# Tuning a minibinder against an HpcH/HpaI aldolase domain

Target sequence: MSDKRKRPRRVQLAVPGSNERMMAKAAASRADHVFLDLEDAVAPNAKLEARDKVVHALNTLDWRGKTRCVRINDLHTKYAHDDIIRVVEGARGRTGHVGAM

Starting binder: SFERFFFRAVRIVARRFGVSEETAFQLLANMTIFIYMNEPRGITERDMRRLLRMLASKWGVSFRTARRIYRYYYVELARYEERARRQ

The target is a bacterial HpcH/HpaI aldolase/citrate lyase domain-containing protein, possibly just one domain of it. The site spans target strands carrying Q12, H33, F35 and T67 to R71, a loop from I72 to L75, and a helix and loop from H81 to R92. The 87-residue binder meets it mainly through three of its four helices.

All structures and effects here come from computation, with no experiment behind them. Each round changes binder residues in the working design, the best version so far.

## Round 1

Problem: Explain whether the D47E variant is predicted to gain or lose affinity compared with the starting binder.

Solution: Neither; predicted affinity is about the same. D47, on binder helix 3, only grazes target T67, and the longer glutamate finds no steady partner. The position seems to contribute little, and D47 stays.

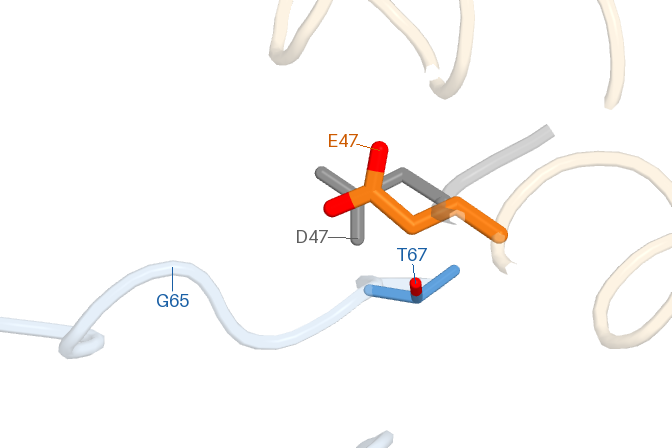
D47E near target G65 and T67, with the old side chain gray, the new one orange and target residues blue. The close-ups each come from a single predicted structure, whose polar contacts are dashed; the text follows the consensus of the predictions, so the two can differ.

## Round 2

Problem: How does T32S/E39K/L55F change predicted affinity?

Solution: It probably lowers it, and the variant has no reliable placement on the target. Serine lacks the methyl group of T32, which rests against target V88. Binder E39 and L55 only skim the target. Lost packing, reversed charge or added bulk could each be responsible, and none of the changes is kept.

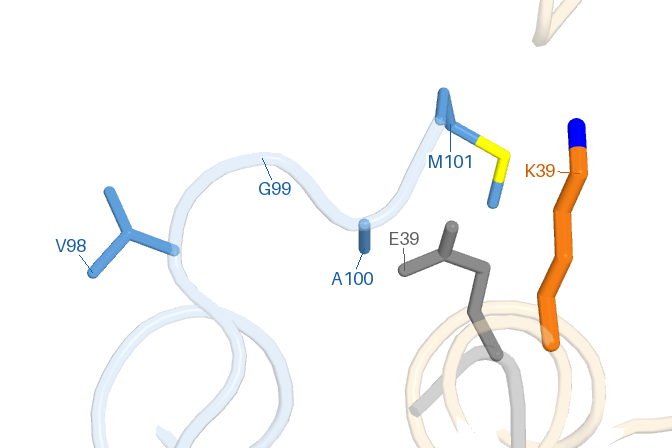
E39K beside target V98, G99, A100 and M101.

## Round 3

Problem: Would Y36N/L51V/K58N be a predicted gain or loss for binding?

Solution: A gain, and all three are kept. On binder helix 3, K58 lies near target R71, positive beside positive. Neutral N58 removes that pairing, hydrogen bonds to target Q12 and still touches F35, which plausibly helps. The smaller N36 and V51 loosen contact with target V88/R92 and T67, respectively. The pose also shifts, so no single change can take the credit.

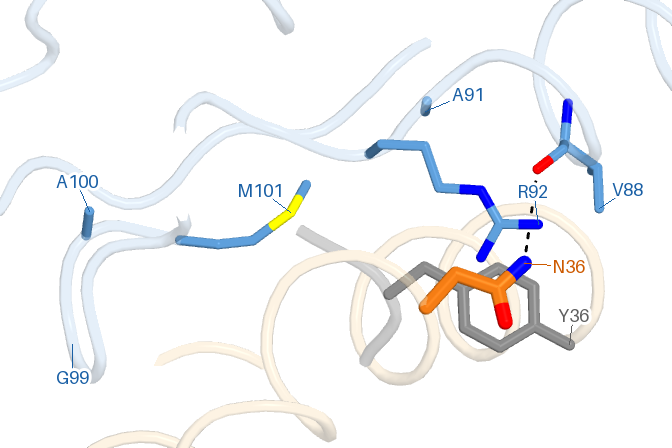
Y36N with target V88, A91 and R92.

## Round 4

Problem: Claim: E3R/R41G is a better predicted binder than the working design. Agree or disagree?

Solution: Disagree; it is predicted to bind worse, and is dropped. On binder helix 1, E3 hydrogen bonds to target H81. Arginine instead forms a salt bridge with target D82 and leans on I85, perhaps a poor trade. Position 41 has no steady contact either way, though glycine may weaken its helix.

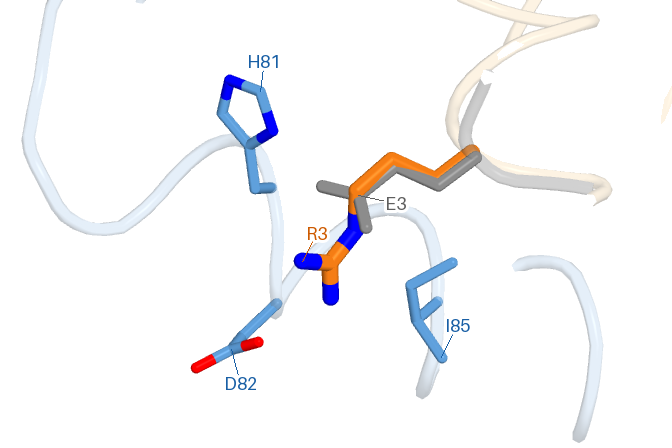
E3R among target H81, D82 and I85.

## Round 5

Problem: Would F6M/F7M/A29D help or hurt the modelled interaction?

Solution: Hurt, badly, leaving no trustworthy pose. Binder F6 and F7 both cover target I84, while A29, on helix 2, faces target I72, I84 and V88. Burying a charge among these hydrophobic residues is a likely cost, though losing two rings may also matter. The working design stands.

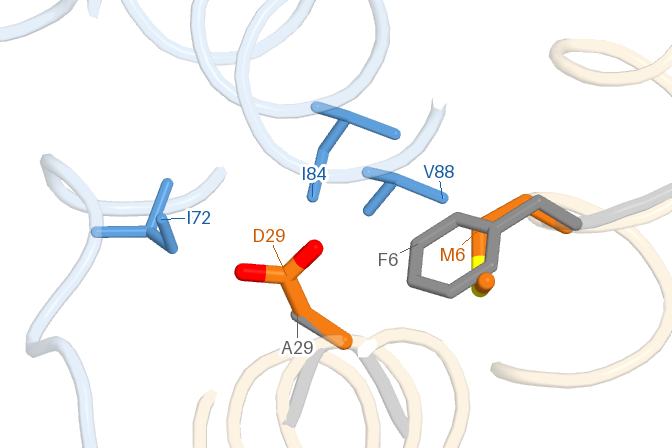
A29D and F6M, overlaid on the earlier pose, with target I72, I84 and V88.

## Round 6

Problem: Explain whether E21A/F25I/R41F is expected to gain or lose affinity.

Solution: It loses a great deal of predicted affinity and is set aside. Binder F25 fills a hydrophobic patch of target I72, L75, A80 and I84. Isoleucine, branched near the backbone, reaches only L75 and I84, and helix 3 sheds contacts too. Positions 21 and 41 hardly engage the target, making F25I the likeliest cause.

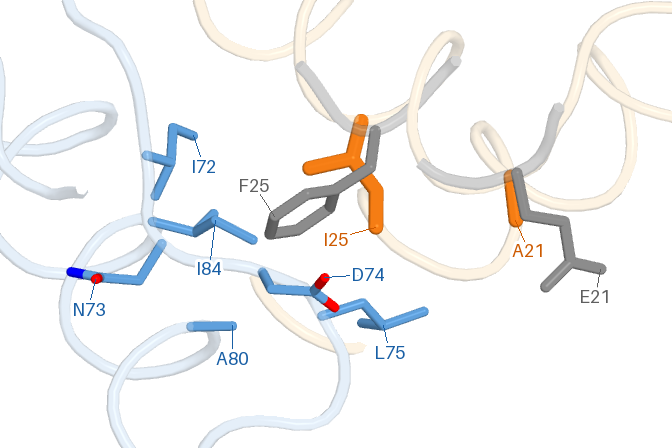
F25I and E21A by target I72, L75, A80 and I84.

## Round 7

Problem: How does F2M/E21D/A29F/D47L change computed affinity?

Solution: It probably lowers it sharply, and no dependable complex emerges. Binder F2 lies against target I84 and V88, while E21 and D47 are peripheral. A ring at position 29 suits the hydrophobic surroundings chemically but may not fit where alanine sits. All four changes are discarded.

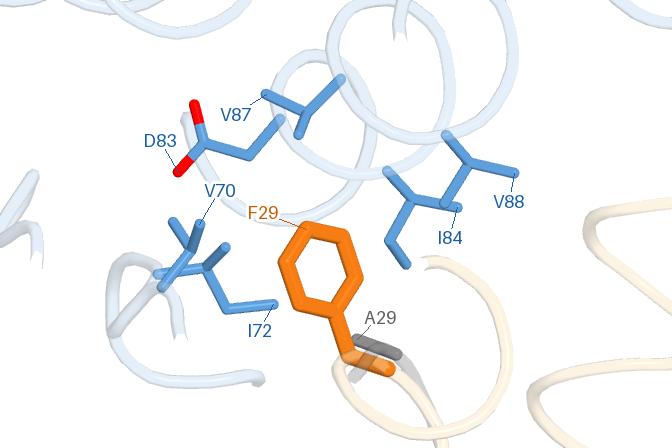
A29F facing target V70, I72, I84 and V88.

## Round 8

Problem: Would F25Y/I33P/F34M/M37I be a gain or a loss for modelled binding?

Solution: A large loss, with no credible pose, so nothing carries forward. Binder I33 nestles against target V70, V88 and A91, and proline there probably distorts helix 2. F25Y also brings a hydroxyl to a hydrophobic patch, and M37I shortens a side chain that reaches target L58. F34 has no steady contact.

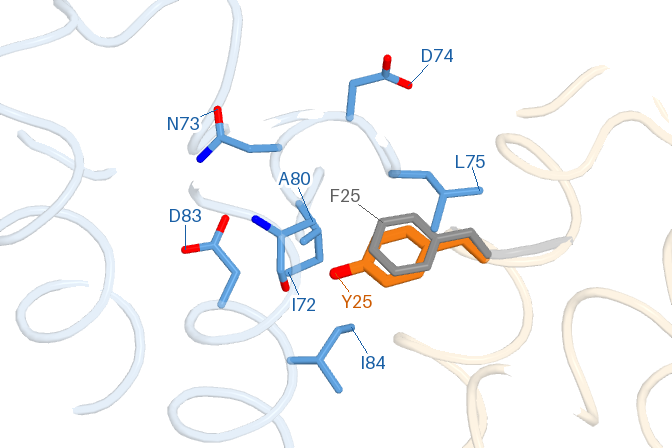
F25Y, overlaid on the earlier pose, with target I72, L75, A80 and I84.

## Round 9

Problem: Claim: F6L/M37Q is expected to outperform the working design. Agree or disagree?

Solution: Agree, it is predicted to bind better, and both changes stay. Binder L6 preserves the contact with target I84. Near the end of helix 2, Q37 still lies against target L58 and adds a hydrogen bond to target N59. An amide seems to suit this partly polar edge, although neither change is tested alone.

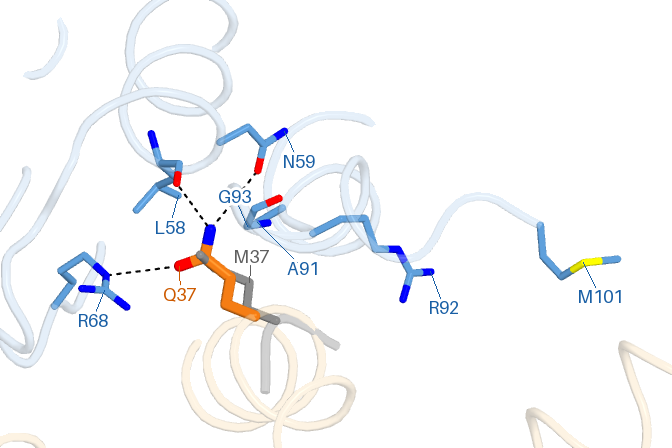
M37Q with target L58, N59, R68, A91 and R92.

## Round 10

Problem: Would F7L help or hurt the predicted interaction?

Solution: Help, so L7 joins the working design. By now binder F7 only brushes target L75, while leucine lightly touches both L75 and I84. It may settle more easily there, but such faint contacts do not really explain the gain.

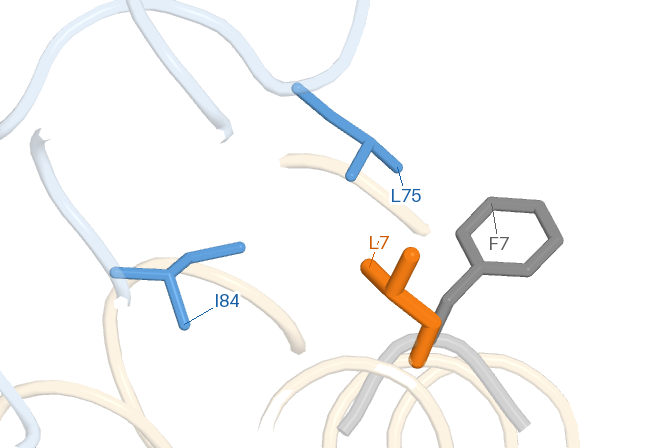
F7L next to target L75 and I84.

## Round 11

Problem: Explain whether I33M is predicted to gain or lose affinity.

Solution: It loses heavily in the prediction, and the binder can no longer be placed with confidence. Methionine is hydrophobic too, but longer and unbranched. Since this is the only change, the spot among target V70, V88 and A91 appears to need isoleucine's compact shape. I33 stays.

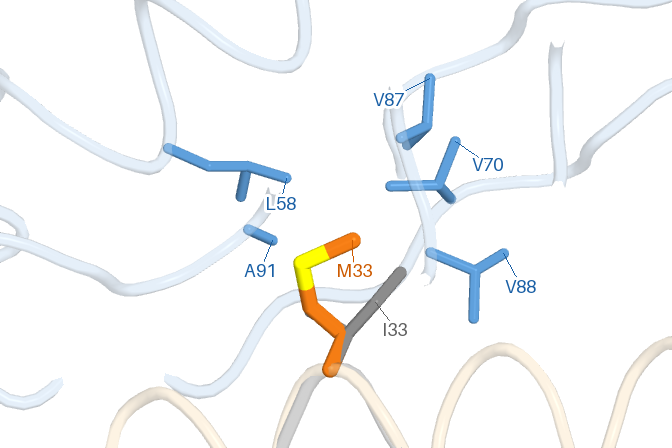
I33M, overlaid on the earlier pose, with target V70, V87, V88 and A91.

## Round 12

Problem: How does E3I/E22N/F25L/A78M change expected affinity?

Solution: It probably raises it, and all four are adopted. Binder I3 gives up a hydrogen bond but still covers target H81 and I84. N22 loses a bond to the target L75 backbone, yet removes a negative charge beside target D74, a plausible benefit. L25 retains target I72, L75 and I84, which the isoleucine of round 6 does not fully manage. M78, on helix 4, has no steady contact. Their separate contributions are unknown.

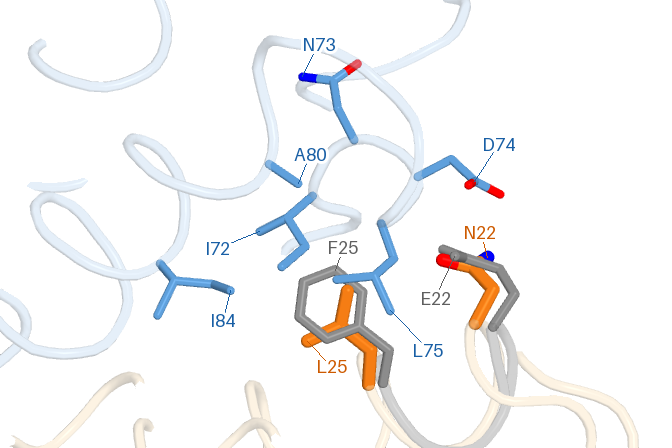
F25L and E22N with target I72, D74, L75 and I84.

## Round 13

Problem: Would A29Y/Q37N/V51F be a predicted gain or loss for binding?

Solution: A large loss; no reliable pose remains, and the set is rejected. Binder A29 now sits against target V88, probably leaving no room for tyrosine. Q37 now hydrogen bonds to target N59, R68 and the backbones of L58 and R92, a network that the shorter asparagine may not span. V51F adds bulk near target T67.

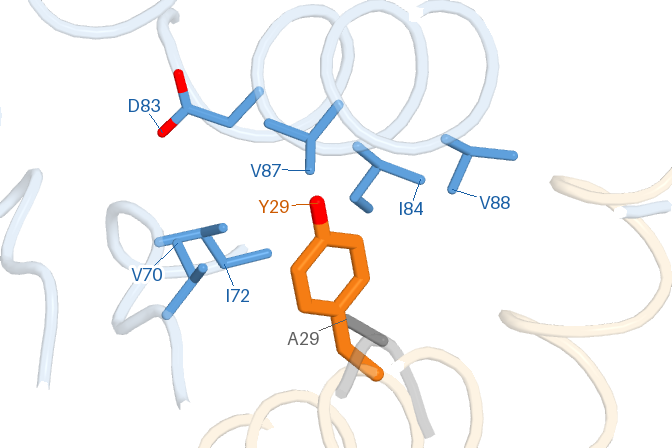
A29Y facing target V70, I72, I84 and V88.

## Round 14

Problem: Claim: I3R/Q26M/E39Q is a better modelled binder than the working design. Agree or disagree?

Solution: Disagree; it is predicted to bind far worse, in a different pose, and is dropped. Binder Q26 hydrogen bonds to the target I72 backbone. Methionine cannot replace that bond and ends up at target L75 and A100. R3 again pairs with target D82, leaving H81 and I84. Position 39 has no steady partner, so the other two changes are the likelier causes.

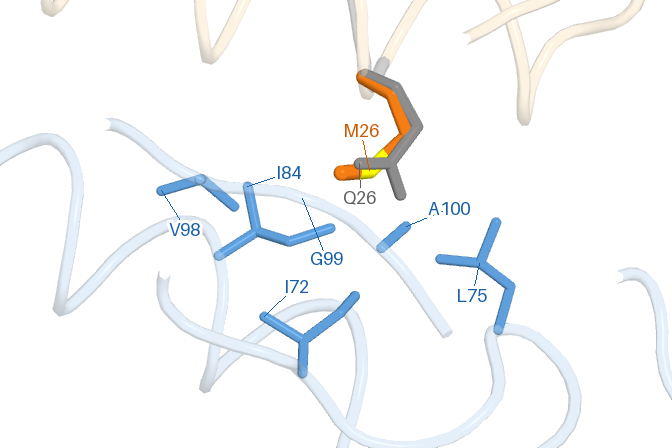
Q26M, with the old binder overlaid on the new pose, near target I72, L75 and A100.

## Round 15

Problem: Would L7I/N30L help or hurt the computed interaction?

Solution: Hurt, considerably, so neither is kept. Binder N30 hydrogen bonds to the backbone of target V70. Leucine touches target C69 and V70 but cannot make that bond. The pose shifts, and binder A29, I33 and Q37 each lose a contact. Position 7 stays marginal, suggesting that the amide matters more.

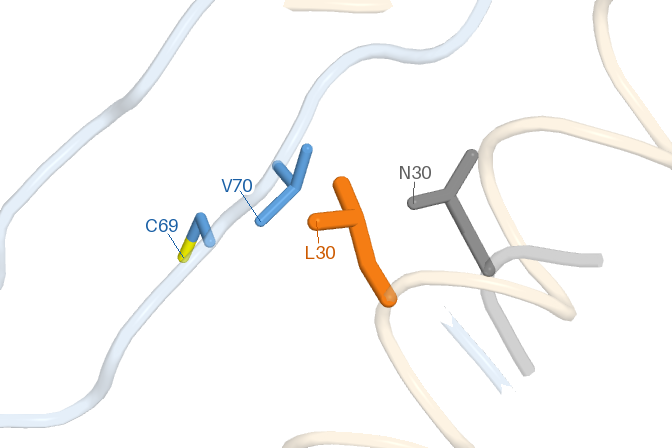
N30L against target C69 and V70.

## Round 16

Problem: Explain whether N58S is expected to gain or lose affinity.

Solution: It loses predicted affinity, so N58 remains. Serine on binder helix 3 still touches target F35, but the hydrogen bond to target Q12 disappears and the pose moves. Being neutral is apparently not enough here; the side chain seems to need asparagine's reach too.

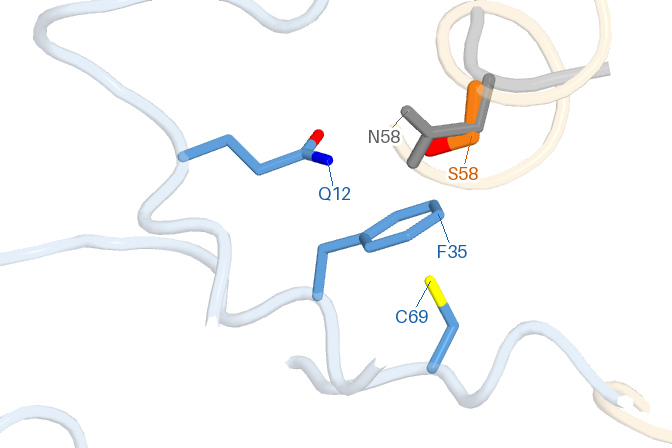
N58S with target Q12, F35 and C69.

## Round 17

Problem: How does F2Y/E21D/L25F/Q26N change predicted affinity?

Solution: It probably lowers it greatly, and the set is discarded. Binder Y2, D21 and F25 keep their predecessors' partners. The shorter N26, however, loses the bond to the target I72 backbone and only skims R71 and I72. That is the clearest suspect, though binder N22, A29 and I33 also lose contacts.

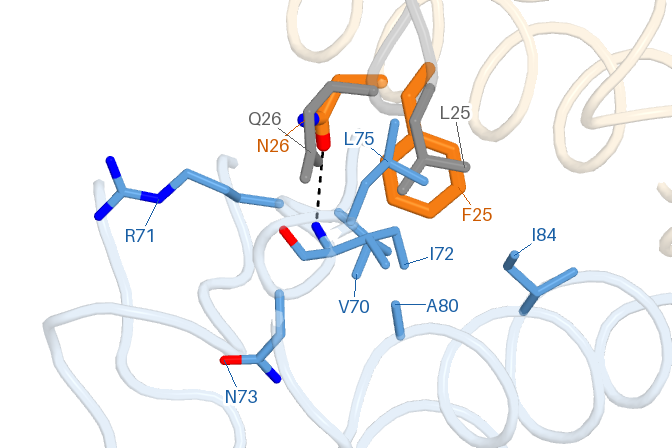
L25F and Q26N with target R71, I72, L75 and I84.

## Round 18

Problem: Would I3E/E21R/R50M/M54Y be a gain or a loss for expected binding?

Solution: A loss, leaving the working design unchanged. Binder R50 hydrogen bonds to the backbones of target D32 and G65, which methionine cannot do. Y54 trades target R68 for Q12, while binder N58 loses its bond to Q12, perhaps through crowding. E3 regains its bond to target H81, and position 21 stays peripheral.

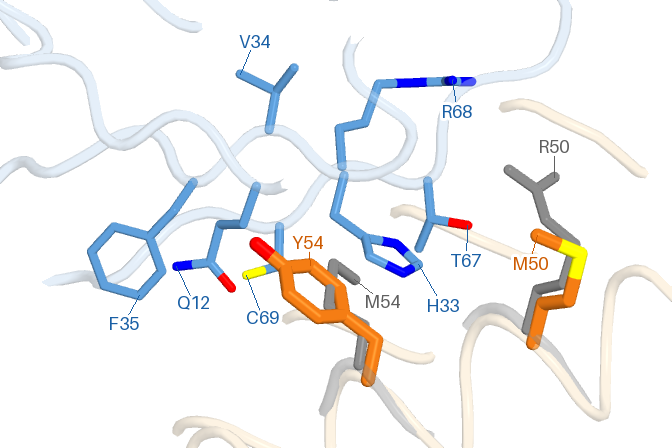
M54Y and R50M over target Q12, H33, T67 and C69.

## Round 19

Problem: Claim: F2H/Q26D/I33T/R53E improves on the working design in the prediction. Agree or disagree?

Solution: Disagree; it is predicted to bind far worse, with no convincing pose, and is rejected. R53E would remove a like-charge pairing with target R10. But binder H2 and T33 bring polarity to contacts with target V88, and D26 lacks the amide that bonds to the target I72 backbone. Those costs may swamp any benefit.

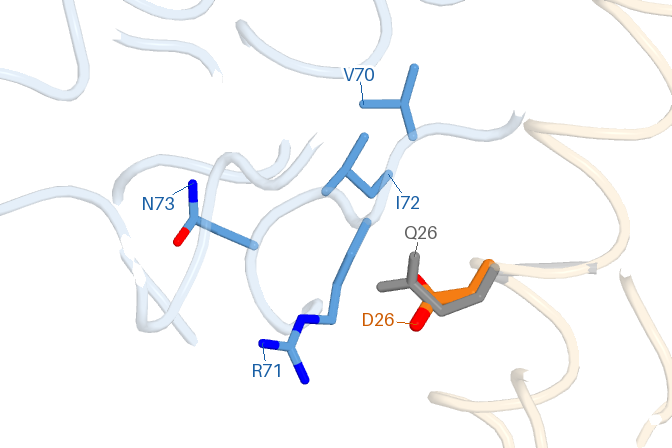
Q26D, overlaid on the earlier pose, with target V70, R71, I72 and N73.

## What the target favors

The best design comes from round 12 and carries E3I/F6L/F7L/E22N/F25L/Y36N/M37Q/L51V/K58N/A78M. It is predicted to bind far better than the starting binder, with a confidently modelled interface.

Final binder: SFIRFLLRAVRIVARRFGVSENTALQLLANMTIFINQNEPRGITERDMRRVLRMLASNWGVSFRTARRIYRYYYVELMRYEERARRQ

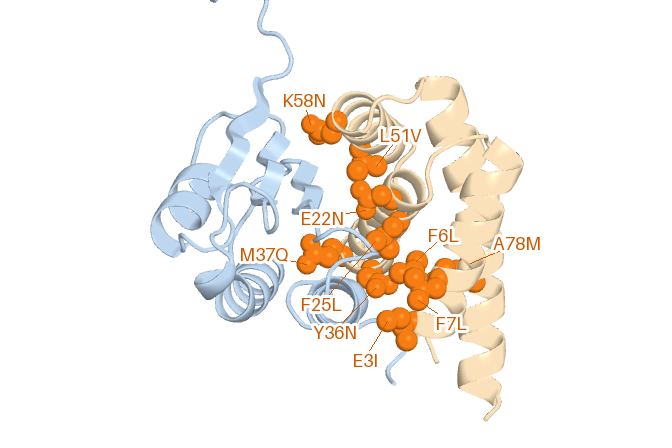
The final complex, with the target pale blue, the binder pale orange and side chains that differ from the start as orange spheres.

The predictions favor a closely fitted hydrophobic core. Binder F2, I3, L6, L25, A29, T32 and I33 cover the target surface around I72, I84 and V88, with leucine preferred to phenylalanine at nearby position 7. Position 33 favors isoleucine even over methionine. Position 29 appears to need a small side chain, although its replacements all come with other changes.

Around that core, the predictions favor polar groups of the right length. Binder Q26 and N30 bond to the target backbone at I72 and V70, N36 and Q37 engage the edge around target R92, and N58 reaches target Q12. Binder R50 anchors helix 3 to the target backbone, while M54 and W59 cover the target's strands.

The modelled results argue against bulk or charge at binder position 29, arginine at 3, and shortening or removing the amides at 26, 30, 37 and 58. Neutral residues beside target D74 and R71 accompany predicted gains, but a better charge match does not appear to make up for lost packing or backbone hydrogen bonds.